Side-chain edits to a nanobody modelled against a Pseudomonas DUF1652 domain-containing protein

Target sequence: MSVPFLSTLEIRNLIERALLPDLCTCECTDGRTLDLTLQKLDDPAQKVVLNGIPLESLQSSRAIANLIGEARYLLVQGTTQRHRVSG

Starting nanobody (VHH, 120 residues): QVQLQESGGGSVQAGGSLRLSCVASGSGLNTNIMDWYRQAPGKQRELVAGITSFGGTRYGDFVKGRFTISRDNAKNTVYLQMDSLKPEDTAVYYCAAIPLSPGGPPPKYWGHGTQVTVSS

A model of the two together, with the target as the first chain:
């Protein structure tokens, strides 16, 4: 078990800044896990929510970059899903 | 390439529970986004739940807290715990895996599906 090199605030800031211009909000209410919301700036229907990401898994720049890549992929895929309405 | 096998489907009365399993081979859960989708007759396939390689979860709006996705890395298995089942949940449920890597659009691999039938 490694000692954390980044604080919760530092991890939040890195993720939120890296996802600009898309709007990312990270919350950590339990001190152990991160909840992430990512929205397209120009289309609020294009939105991804990821819950329960362990902070201890985000203690390297590679791990944070991988999370960012996953979030961006899901944002594009999620918008395709949300255009399906009953008719 | 990734191969996926779903199990745990079946028939249950409304209000009941089922636990679906998806066993992955060729690629571990730690390197893939793993999703559950469902498709009812005459409808398009829709997301039920997803779990990222780092454990982030997401759910379709219709789930409303009734389903839980989880993983067991030692068994290369992802689970969908389905509680408070409704007849509207009747569908074929599919496991999907997305091995994200730099350098191009990721492939998406699908299982064969498992039938869930919820009777009133």
């Amino acid at each position: 078990m490694s000692v954390p090199f980044l604080s919760t605030l530092e991890i939040r800031n890195l993720i939120e800044r890296a996802l600009l211009p898309d709007l990312c909000t990270c919350e950590c209410t339990d001190g152990r896990t991160l909840d992430l919301t990512l929205q397209k700036l120009d289309d609020p229907a294009q939105k991804v929510v990821l819950n329960g990401i362990p902070l201890e898994s985000l203690q390297s720049s590679r791990a944070i970059a991988n999370l960012i890549g996953e979030a961006r992929y899901l944002l594009v895929q999620g918008t395709t899903q949300r255009h399906r309405v009953s008719g | 390439q990734v191969q996926l096998q779903e199990s745990g489907g079946g028939s249950v009365q409304a209000g009941g529970s089922l636990r679906l399993s998806c066993v992955a081979s060729g690629s571990g859960l730690n390197t893939n986004i793993m999703d559950w989708y469902r498709q009812a007759p005459g409808k398009q396939r829709e997301l039920v739940a997803g779990i990222t390689s780092f454990g982030g979860t997401r759910y379709g709006d219709f789930v409303k807290g009734r389903f839980t996705i989880s993983r067991d890395n030692a068994k290369n298995t992802v689970y969908l715990q389905m509680d408070s089942l409704k007849p509207e949940d009747t569908a074929v449920y599919y496991c999907a895996a997305i091995p994200l890597s730099p350098g191009g659009p990721p492939p998406k691999y699908w299982g064969h599906g498992t039938q869930v039938t919820v009777s009133s």

Residues were numbered sequentially along each chain, without an antibody numbering scheme. The site on the target combined a helical surface, including A63, N66, L67, E70, Y73, L74 and Q77, with a strand running from V49 to P54. In the starting model, the nanobody's CDR2 reached both features, while CDR1 and CDR3 gathered around target E70 and Y73. All structures and outcomes described here were computed, and none was measured. Each edit was made to the best design so far, called the current lead, which was initially the starting nanobody.

Round 1. T57V replaced a CDR2 threonine that hydrogen-bonded to the backbone of target N51 and also paired with it main chain to main chain. The edit was predicted to leave the interaction with the target essentially alone, and it was not kept. The pose shifted, but V57 retained the main-chain bond and rested against N51. The threonine hydroxyl therefore appeared dispensable.

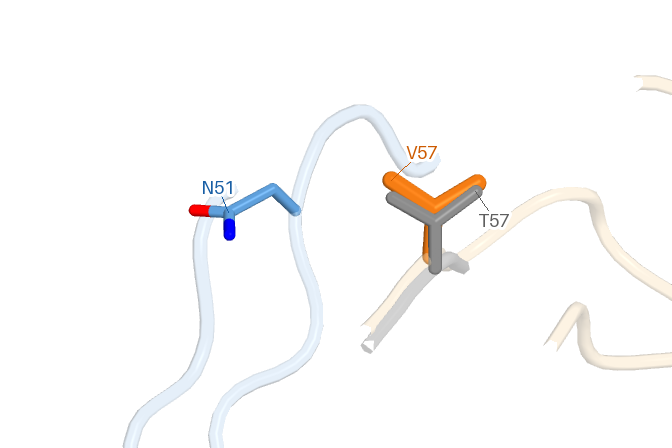
T57V beside target N51, with the old side chain in gray, the new one in orange and the target in blue. Here and below, any dashes link polar atoms that lie close in one sampled model; the text counts only contacts that most of the models share.

Round 2. L100P changed a CDR3 leucine that lay against target E70 and Y73. The computed outcome was no real change in binding, and the leucine stayed. P100 made no lasting contact with the target, which suggested that the leucine's contacts contributed little.

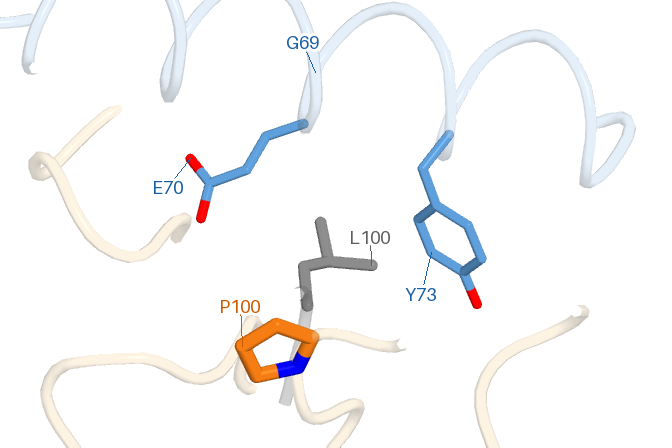
L100P with target G69, E70 and Y73.

Round 3. T52I altered a CDR2 threonine lying between L50 on the target strand and E70 on the helix. In predicted binding, the variant was a large improvement on the starting design, and it became the current lead. I52 kept both contacts and also reached target I53. Exchanging a hydroxyl for a longer hydrocarbon branch probably filled this partly nonpolar space better while avoiding the burial of a polar group.

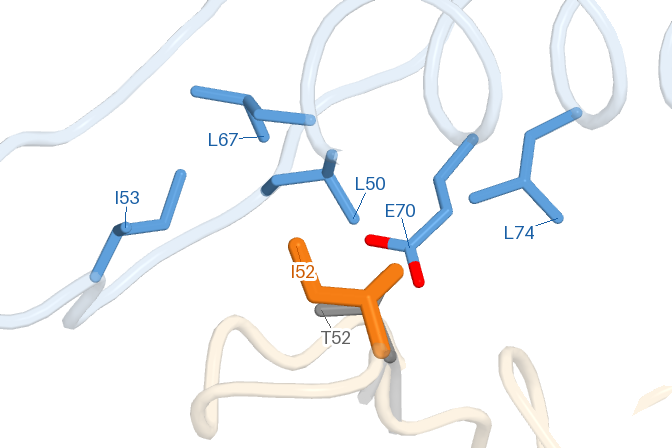
T52I among target L50, I53, L67, E70 and L74.

Round 4. G56Y added an aromatic side chain at a CDR2 glycine that only grazed target residues L50 to I53. The variant was predicted to engage the target less tightly than the current lead and was dropped. Y56 contacted target L50, N51 and R84 and hydrogen-bonded to the N51 backbone, but the pose moved. Although new contacts formed elsewhere, binder I33 lost target L74, and binder I52 lost target L50 and I53. Accommodating the ring apparently displaced more valuable packing.

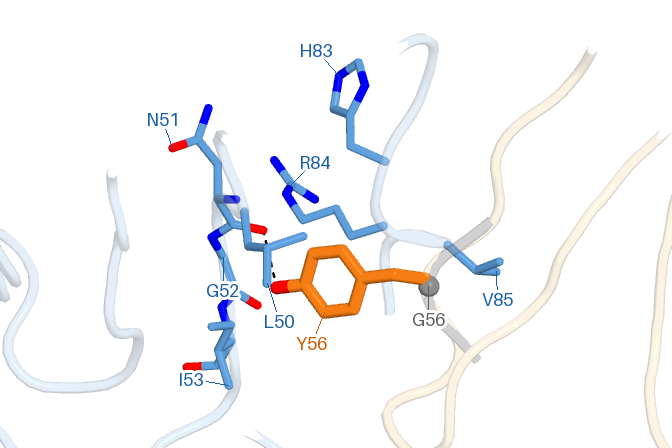
G56Y with target L50, N51, G52, I53, H83, R84 and V85, the old binder laid onto the new pose.

Round 5. G56S placed a small polar side chain at the same glycine beside the target strand. The change was neutral for predicted binding, and the glycine was retained. S56 touched target L50 and hydrogen-bonded to the N51 backbone, while binder T31 picked up target N66 and E70. However, binder T57 lost its bonds to N51, and binder I52 lost E70. These gains and losses seemed to cancel.

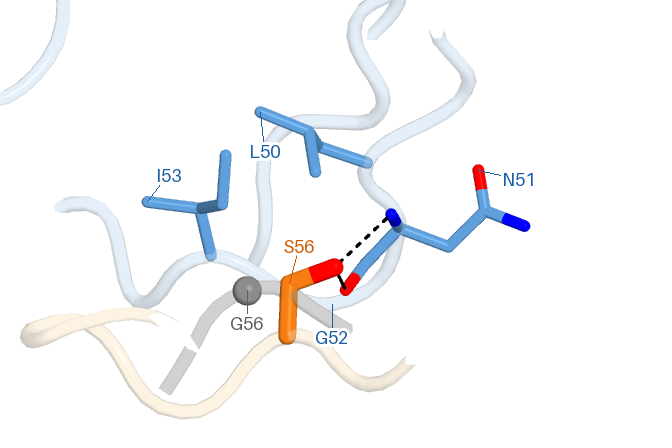
G56S beside target L50, N51, G52 and I53.

Round 6. R58L replaced a CDR2 arginine that rested on target L50 and L74. In the computed comparison, the advantage went to the current lead by a wide margin, and the edit was discarded. The variant could not be placed reliably on the target, so the cause remained uncertain. Leucine might have suited those nonpolar neighbours, but it lacked arginine's reach and charged tip, either of which could have mattered.

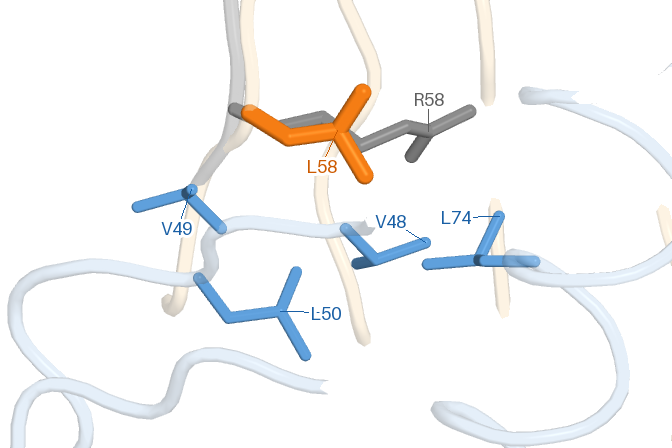
R58L with target V48, V49, L50 and L74.

Round 7. I98L moved the branch point of a CDR3 side chain that lay against target Y73. This weakened the predicted interaction, so isoleucine was kept. L98 still touched Y73, while in CDR2 a hydrogen bond from binder T57 to the target N51 backbone disappeared. The contacts did not readily explain the loss, although isoleucine's shape may have fitted the ring better.

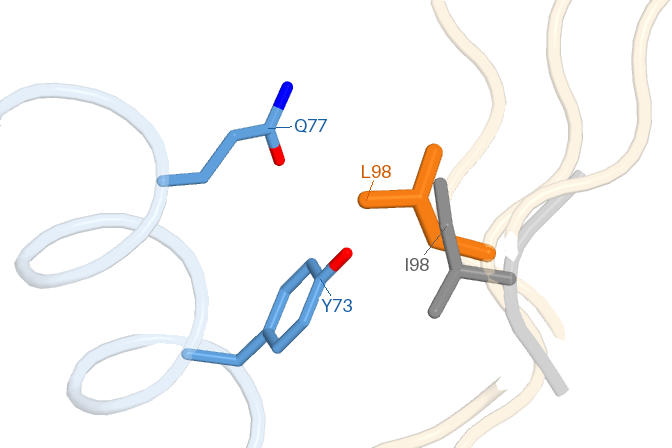
I98L beside target Y73 and Q77.

Round 8. I33N put a polar amide in place of a CDR1 isoleucine that contacted target E70, Y73 and L74. The outcome was a large loss of predicted binding, and the edit was rejected. No dependable model of the complex emerged. Asparagine was presumably a poor match for the nonpolar surface offered by Y73 and L74.

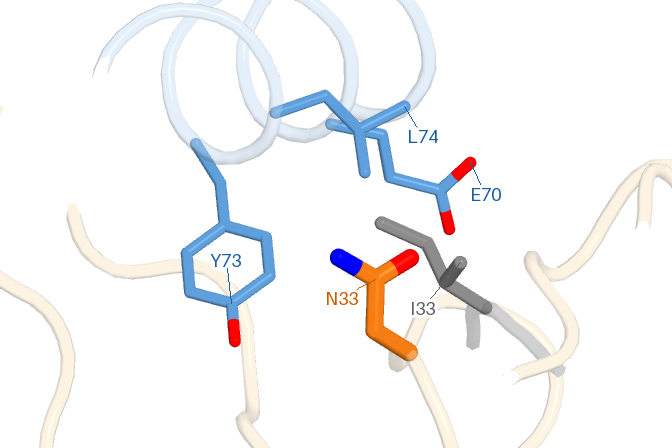
I33N with target E70, Y73 and L74.

Round 9. T57Y introduced a large ring at the CDR2 threonine hydrogen-bonded to target N51. Modelled binding showed no appreciable change from the current lead, which was retained. Y57 preserved the main-chain bond and lay along target N51 and G52, while binder I52 lost touch with target I53. As with valine, the tolerance probably reflected an interaction made chiefly through the backbone.

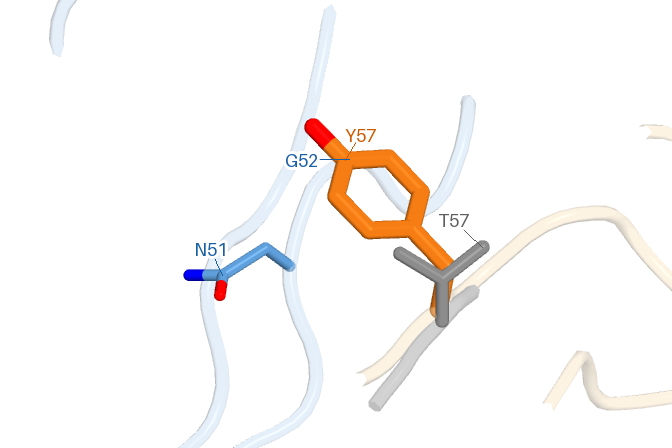
T57Y beside target N51 and G52.

Round 10. G56I placed a branched, nonpolar side chain at the CDR2 glycine that skimmed the target strand. The variant was predicted to engage the target far less tightly than the current lead and was set aside. I56 touched target L50 and the pose shifted. Binder D35 and Y37 gained hydrogen bonds to target Q77, but binder I33 and I52 lost the same contacts as in round 4. The position seemed to have room for serine but little more, and branching close to the backbone may have been especially awkward.

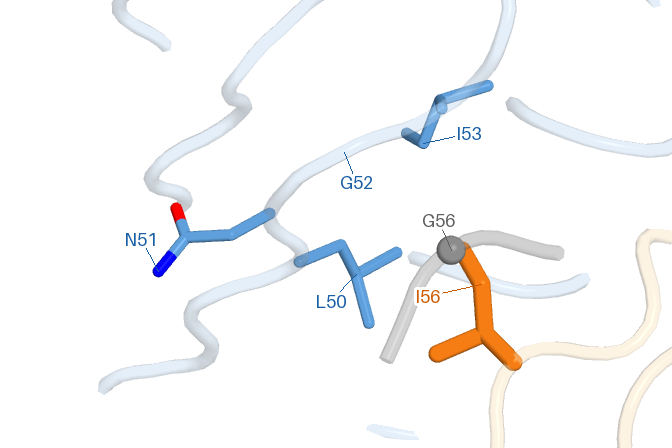
G56I beside target L50, N51, G52 and I53.

Round 11. I52F enlarged the CDR2 isoleucine that contacted target L50, I53 and E70. The change badly hurt predicted binding and was not adopted. In a shifted pose, F52 lay against target E70 and L74, away from the strand. Binder I33 lost L74, and binder F54 traded target S57 and A63 for I53 and L67. The ring was probably too bulky for the space that isoleucine had filled.

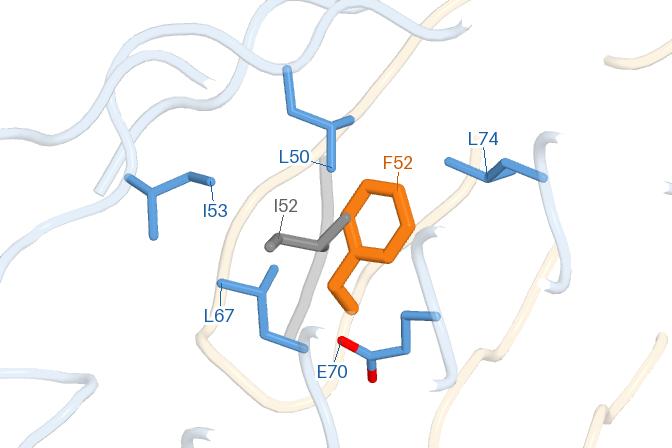
I52F among target L50, I53, L67, E70 and L74.

Round 12. I33F substituted an aromatic ring for the CDR1 isoleucine seated on target E70, Y73 and L74. The predicted advantage lay heavily with the current lead, which stayed. The variant's placement was too uncertain to interpret. Because phenylalanine is also nonpolar, the result suggested that size and shape mattered here as well as hydrophobicity.

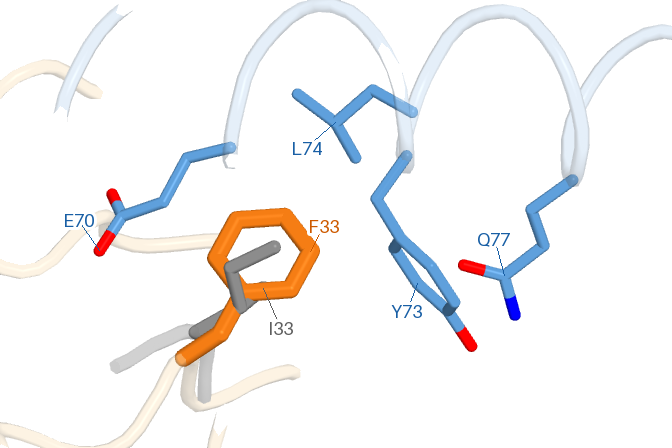
I33F with target E70, Y73, L74 and Q77.

Round 13. P106L replaced a CDR3 proline that rested against target Y73. The edit weakened the modelled interaction and was not carried forward. L106 had no persistent target contact, and binder L100 also came away from Y73, while binder P105 moved onto it. The rigid proline may have both supplied a surface for the tyrosine and held the loop in shape.

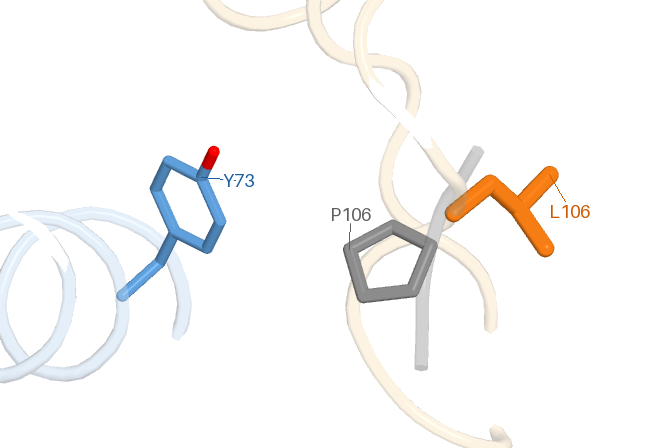
P106L beside target Y73.

Round 14. I33T made the CDR1 residue facing target E70, Y73 and L74 smaller and more polar while preserving its branching. The computed outcome was a large loss of binding, and isoleucine remained. T33 hydrogen-bonded to E70 and still touched L74, but it no longer reached Y73. The new bond apparently could not make up for the missing nonpolar surface.

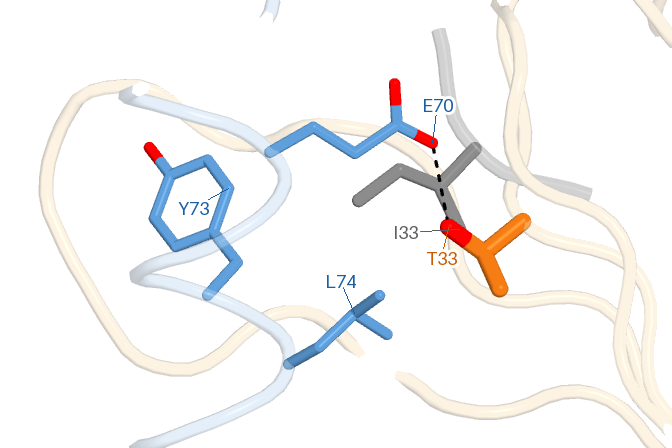
I33T with target E70, Y73 and L74.

Round 15. I52N put an amide at the CDR2 position between target L50, I53 and E70. In predicted binding, this was a severe regression from the current lead, and it was discarded. N52 touched and hydrogen-bonded to E70 but lost L50 and I53, while binder F54 gained target L58 and L67. Together with threonine and phenylalanine, this pointed to a need for a medium-sized aliphatic side chain.

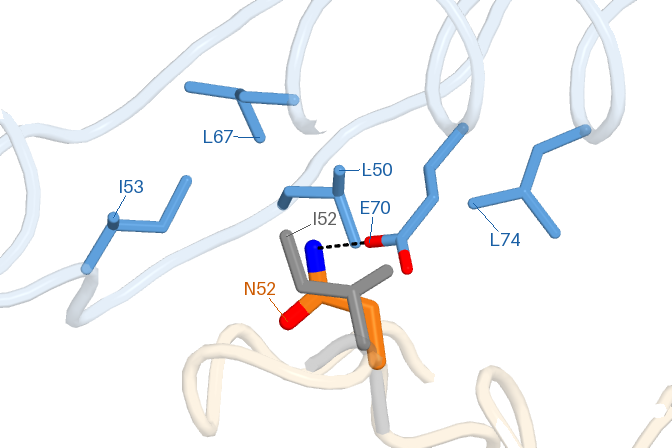
I52N among target L50, I53, L67, E70 and L74.

Round 16. I33Y brought a hydroxyl-bearing ring to the CDR1 position against target E70, Y73 and L74. The variant was expected to engage the target much less tightly than the current lead and was rejected. It yielded no trustworthy binding geometry. As with phenylalanine, the ring was plausibly too large to fit against the helix.

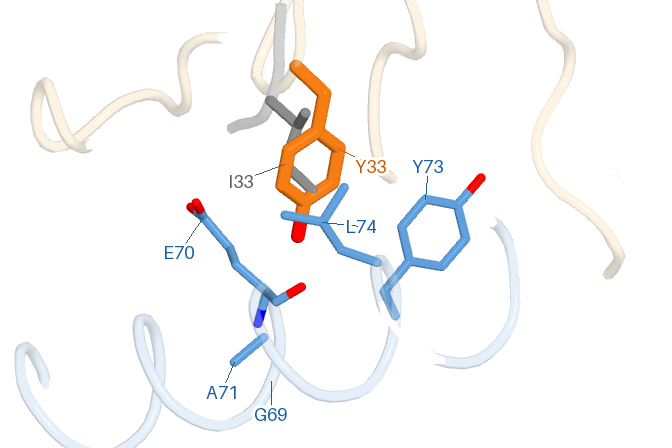
I33Y with target G69, E70, A71, Y73 and L74.

Round 17. I98Y exchanged the CDR3 isoleucine on target Y73 for a tyrosine. The change sharply hurt predicted binding and was not kept. Y98 retained Y73 and added both packing and a hydrogen bond with target Q77. In CDR2, however, binder T57 lost a bond to the target N51 backbone, and binder R58 lost target L50. Both replacements at position 98 thus disturbed contacts with the strand, hinting that this side chain influenced how the whole nanobody sat.

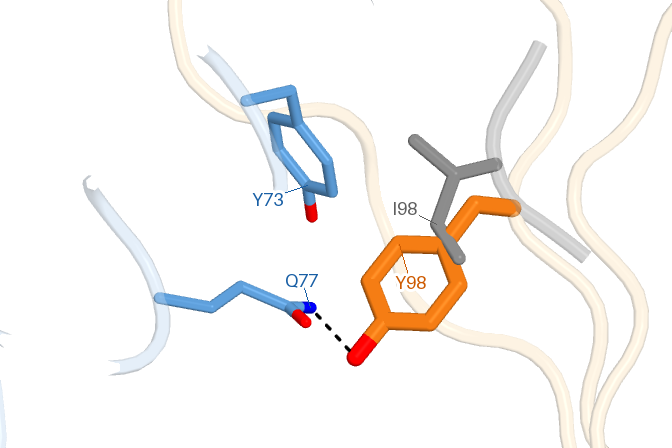
I98Y beside target Y73 and Q77.

Round 18. F54V shrank a CDR2 phenylalanine that, in the current lead, touched target S57 and A63. The computed comparison gave the advantage to the variant, which became the current lead. V54 kept A63 and exchanged S57 for target L58 and L67, while binder I52 lost target I53. The compact side chain probably settled more easily into this nonpolar patch. Phenylalanine had reached both leucines in round 15, so quality of fit may have mattered more than simply touching them.

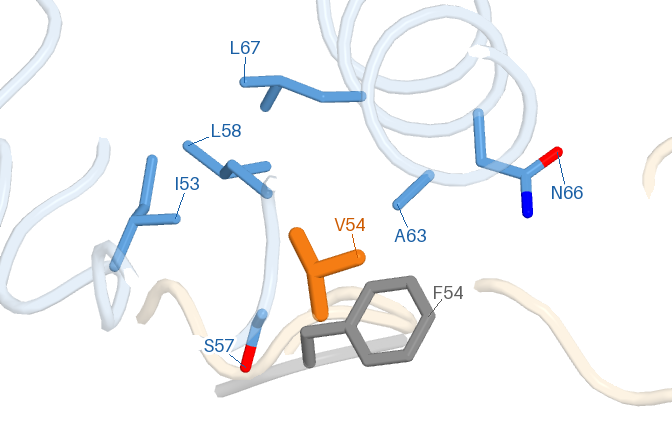
F54V among target I53, S57, L58, A63, N66 and L67.

Round 19. N30S shortened a CDR1 residue that had no stable contact with the target. The edit left the predicted interaction about the same and was not retained. S30 likewise stayed clear of the target, consistent with a position outside the interface.

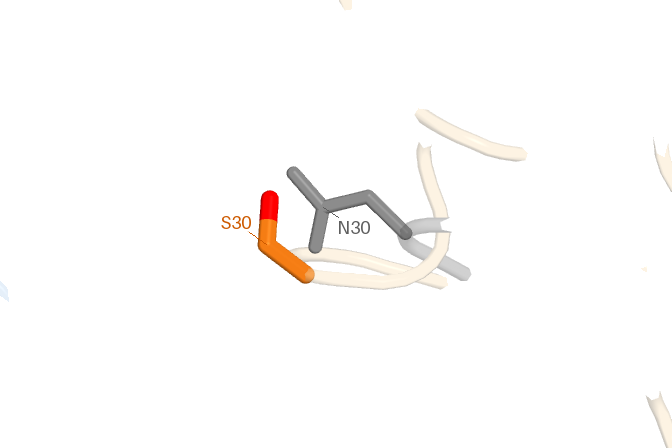
N30S, with no target residue close enough to be drawn.

The best design overall carried T52I+F54V. Its predicted binding was far better than that of the starting nanobody, and its interface was modelled with confidence.

Final sequence: QVQLQESGGGSVQAGGSLRLSCVASGSGLNTNIMDWYRQAPGKQRELVAGIISVGGTRYGDFVKGRFTISRDNAKNTVYLQMDSLKPEDTAVYYCAAIPLSPGGPPPKYWGHGTQVTVSS

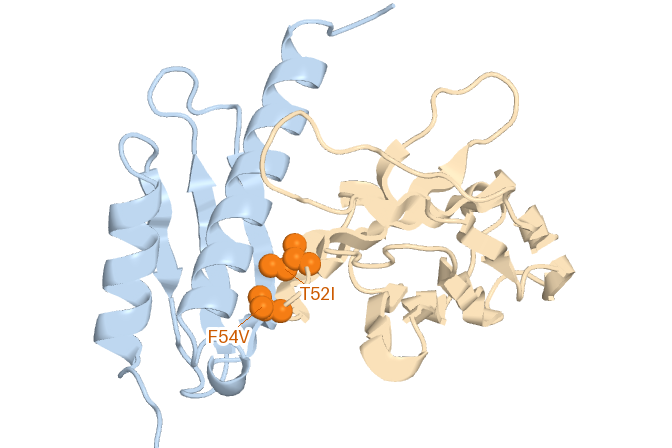
The whole final complex, with the target in pale blue, the binder in pale orange and the side chains that differ from the start as orange spheres.

For this target, the predictions favored compact, branched, nonpolar side chains at the centre of the interface. Binder I33 covered target E70, Y73 and L74, binder I52 bridged target L50 and E70, and binder V54 fitted against target L58, A63 and L67. The contact between binder I52 and target I53 appeared inessential, since the final design lacked it. Around this core, the models preferred binder R58 on target L74, and binder I98 and P106 on target Y73. Binder S53 hydrogen-bonded to target E70 but was never varied. Binder position 57 paired with target N51 through its backbone and tolerated different side chains, while positions 30 and 100 accepted the single substitution tried at each.

The predictions argued against aromatic rings at binder positions 33, 52 and 98, polar side chains at 33 and 52, and leucine at 58, 98 and 106. At position 56 they favored glycine or serine over bulkier residues. Above all, they favored preserving close nonpolar packing, because added hydrogen bonds to target E70, Q77 or N51 did not rescue variants that disturbed it.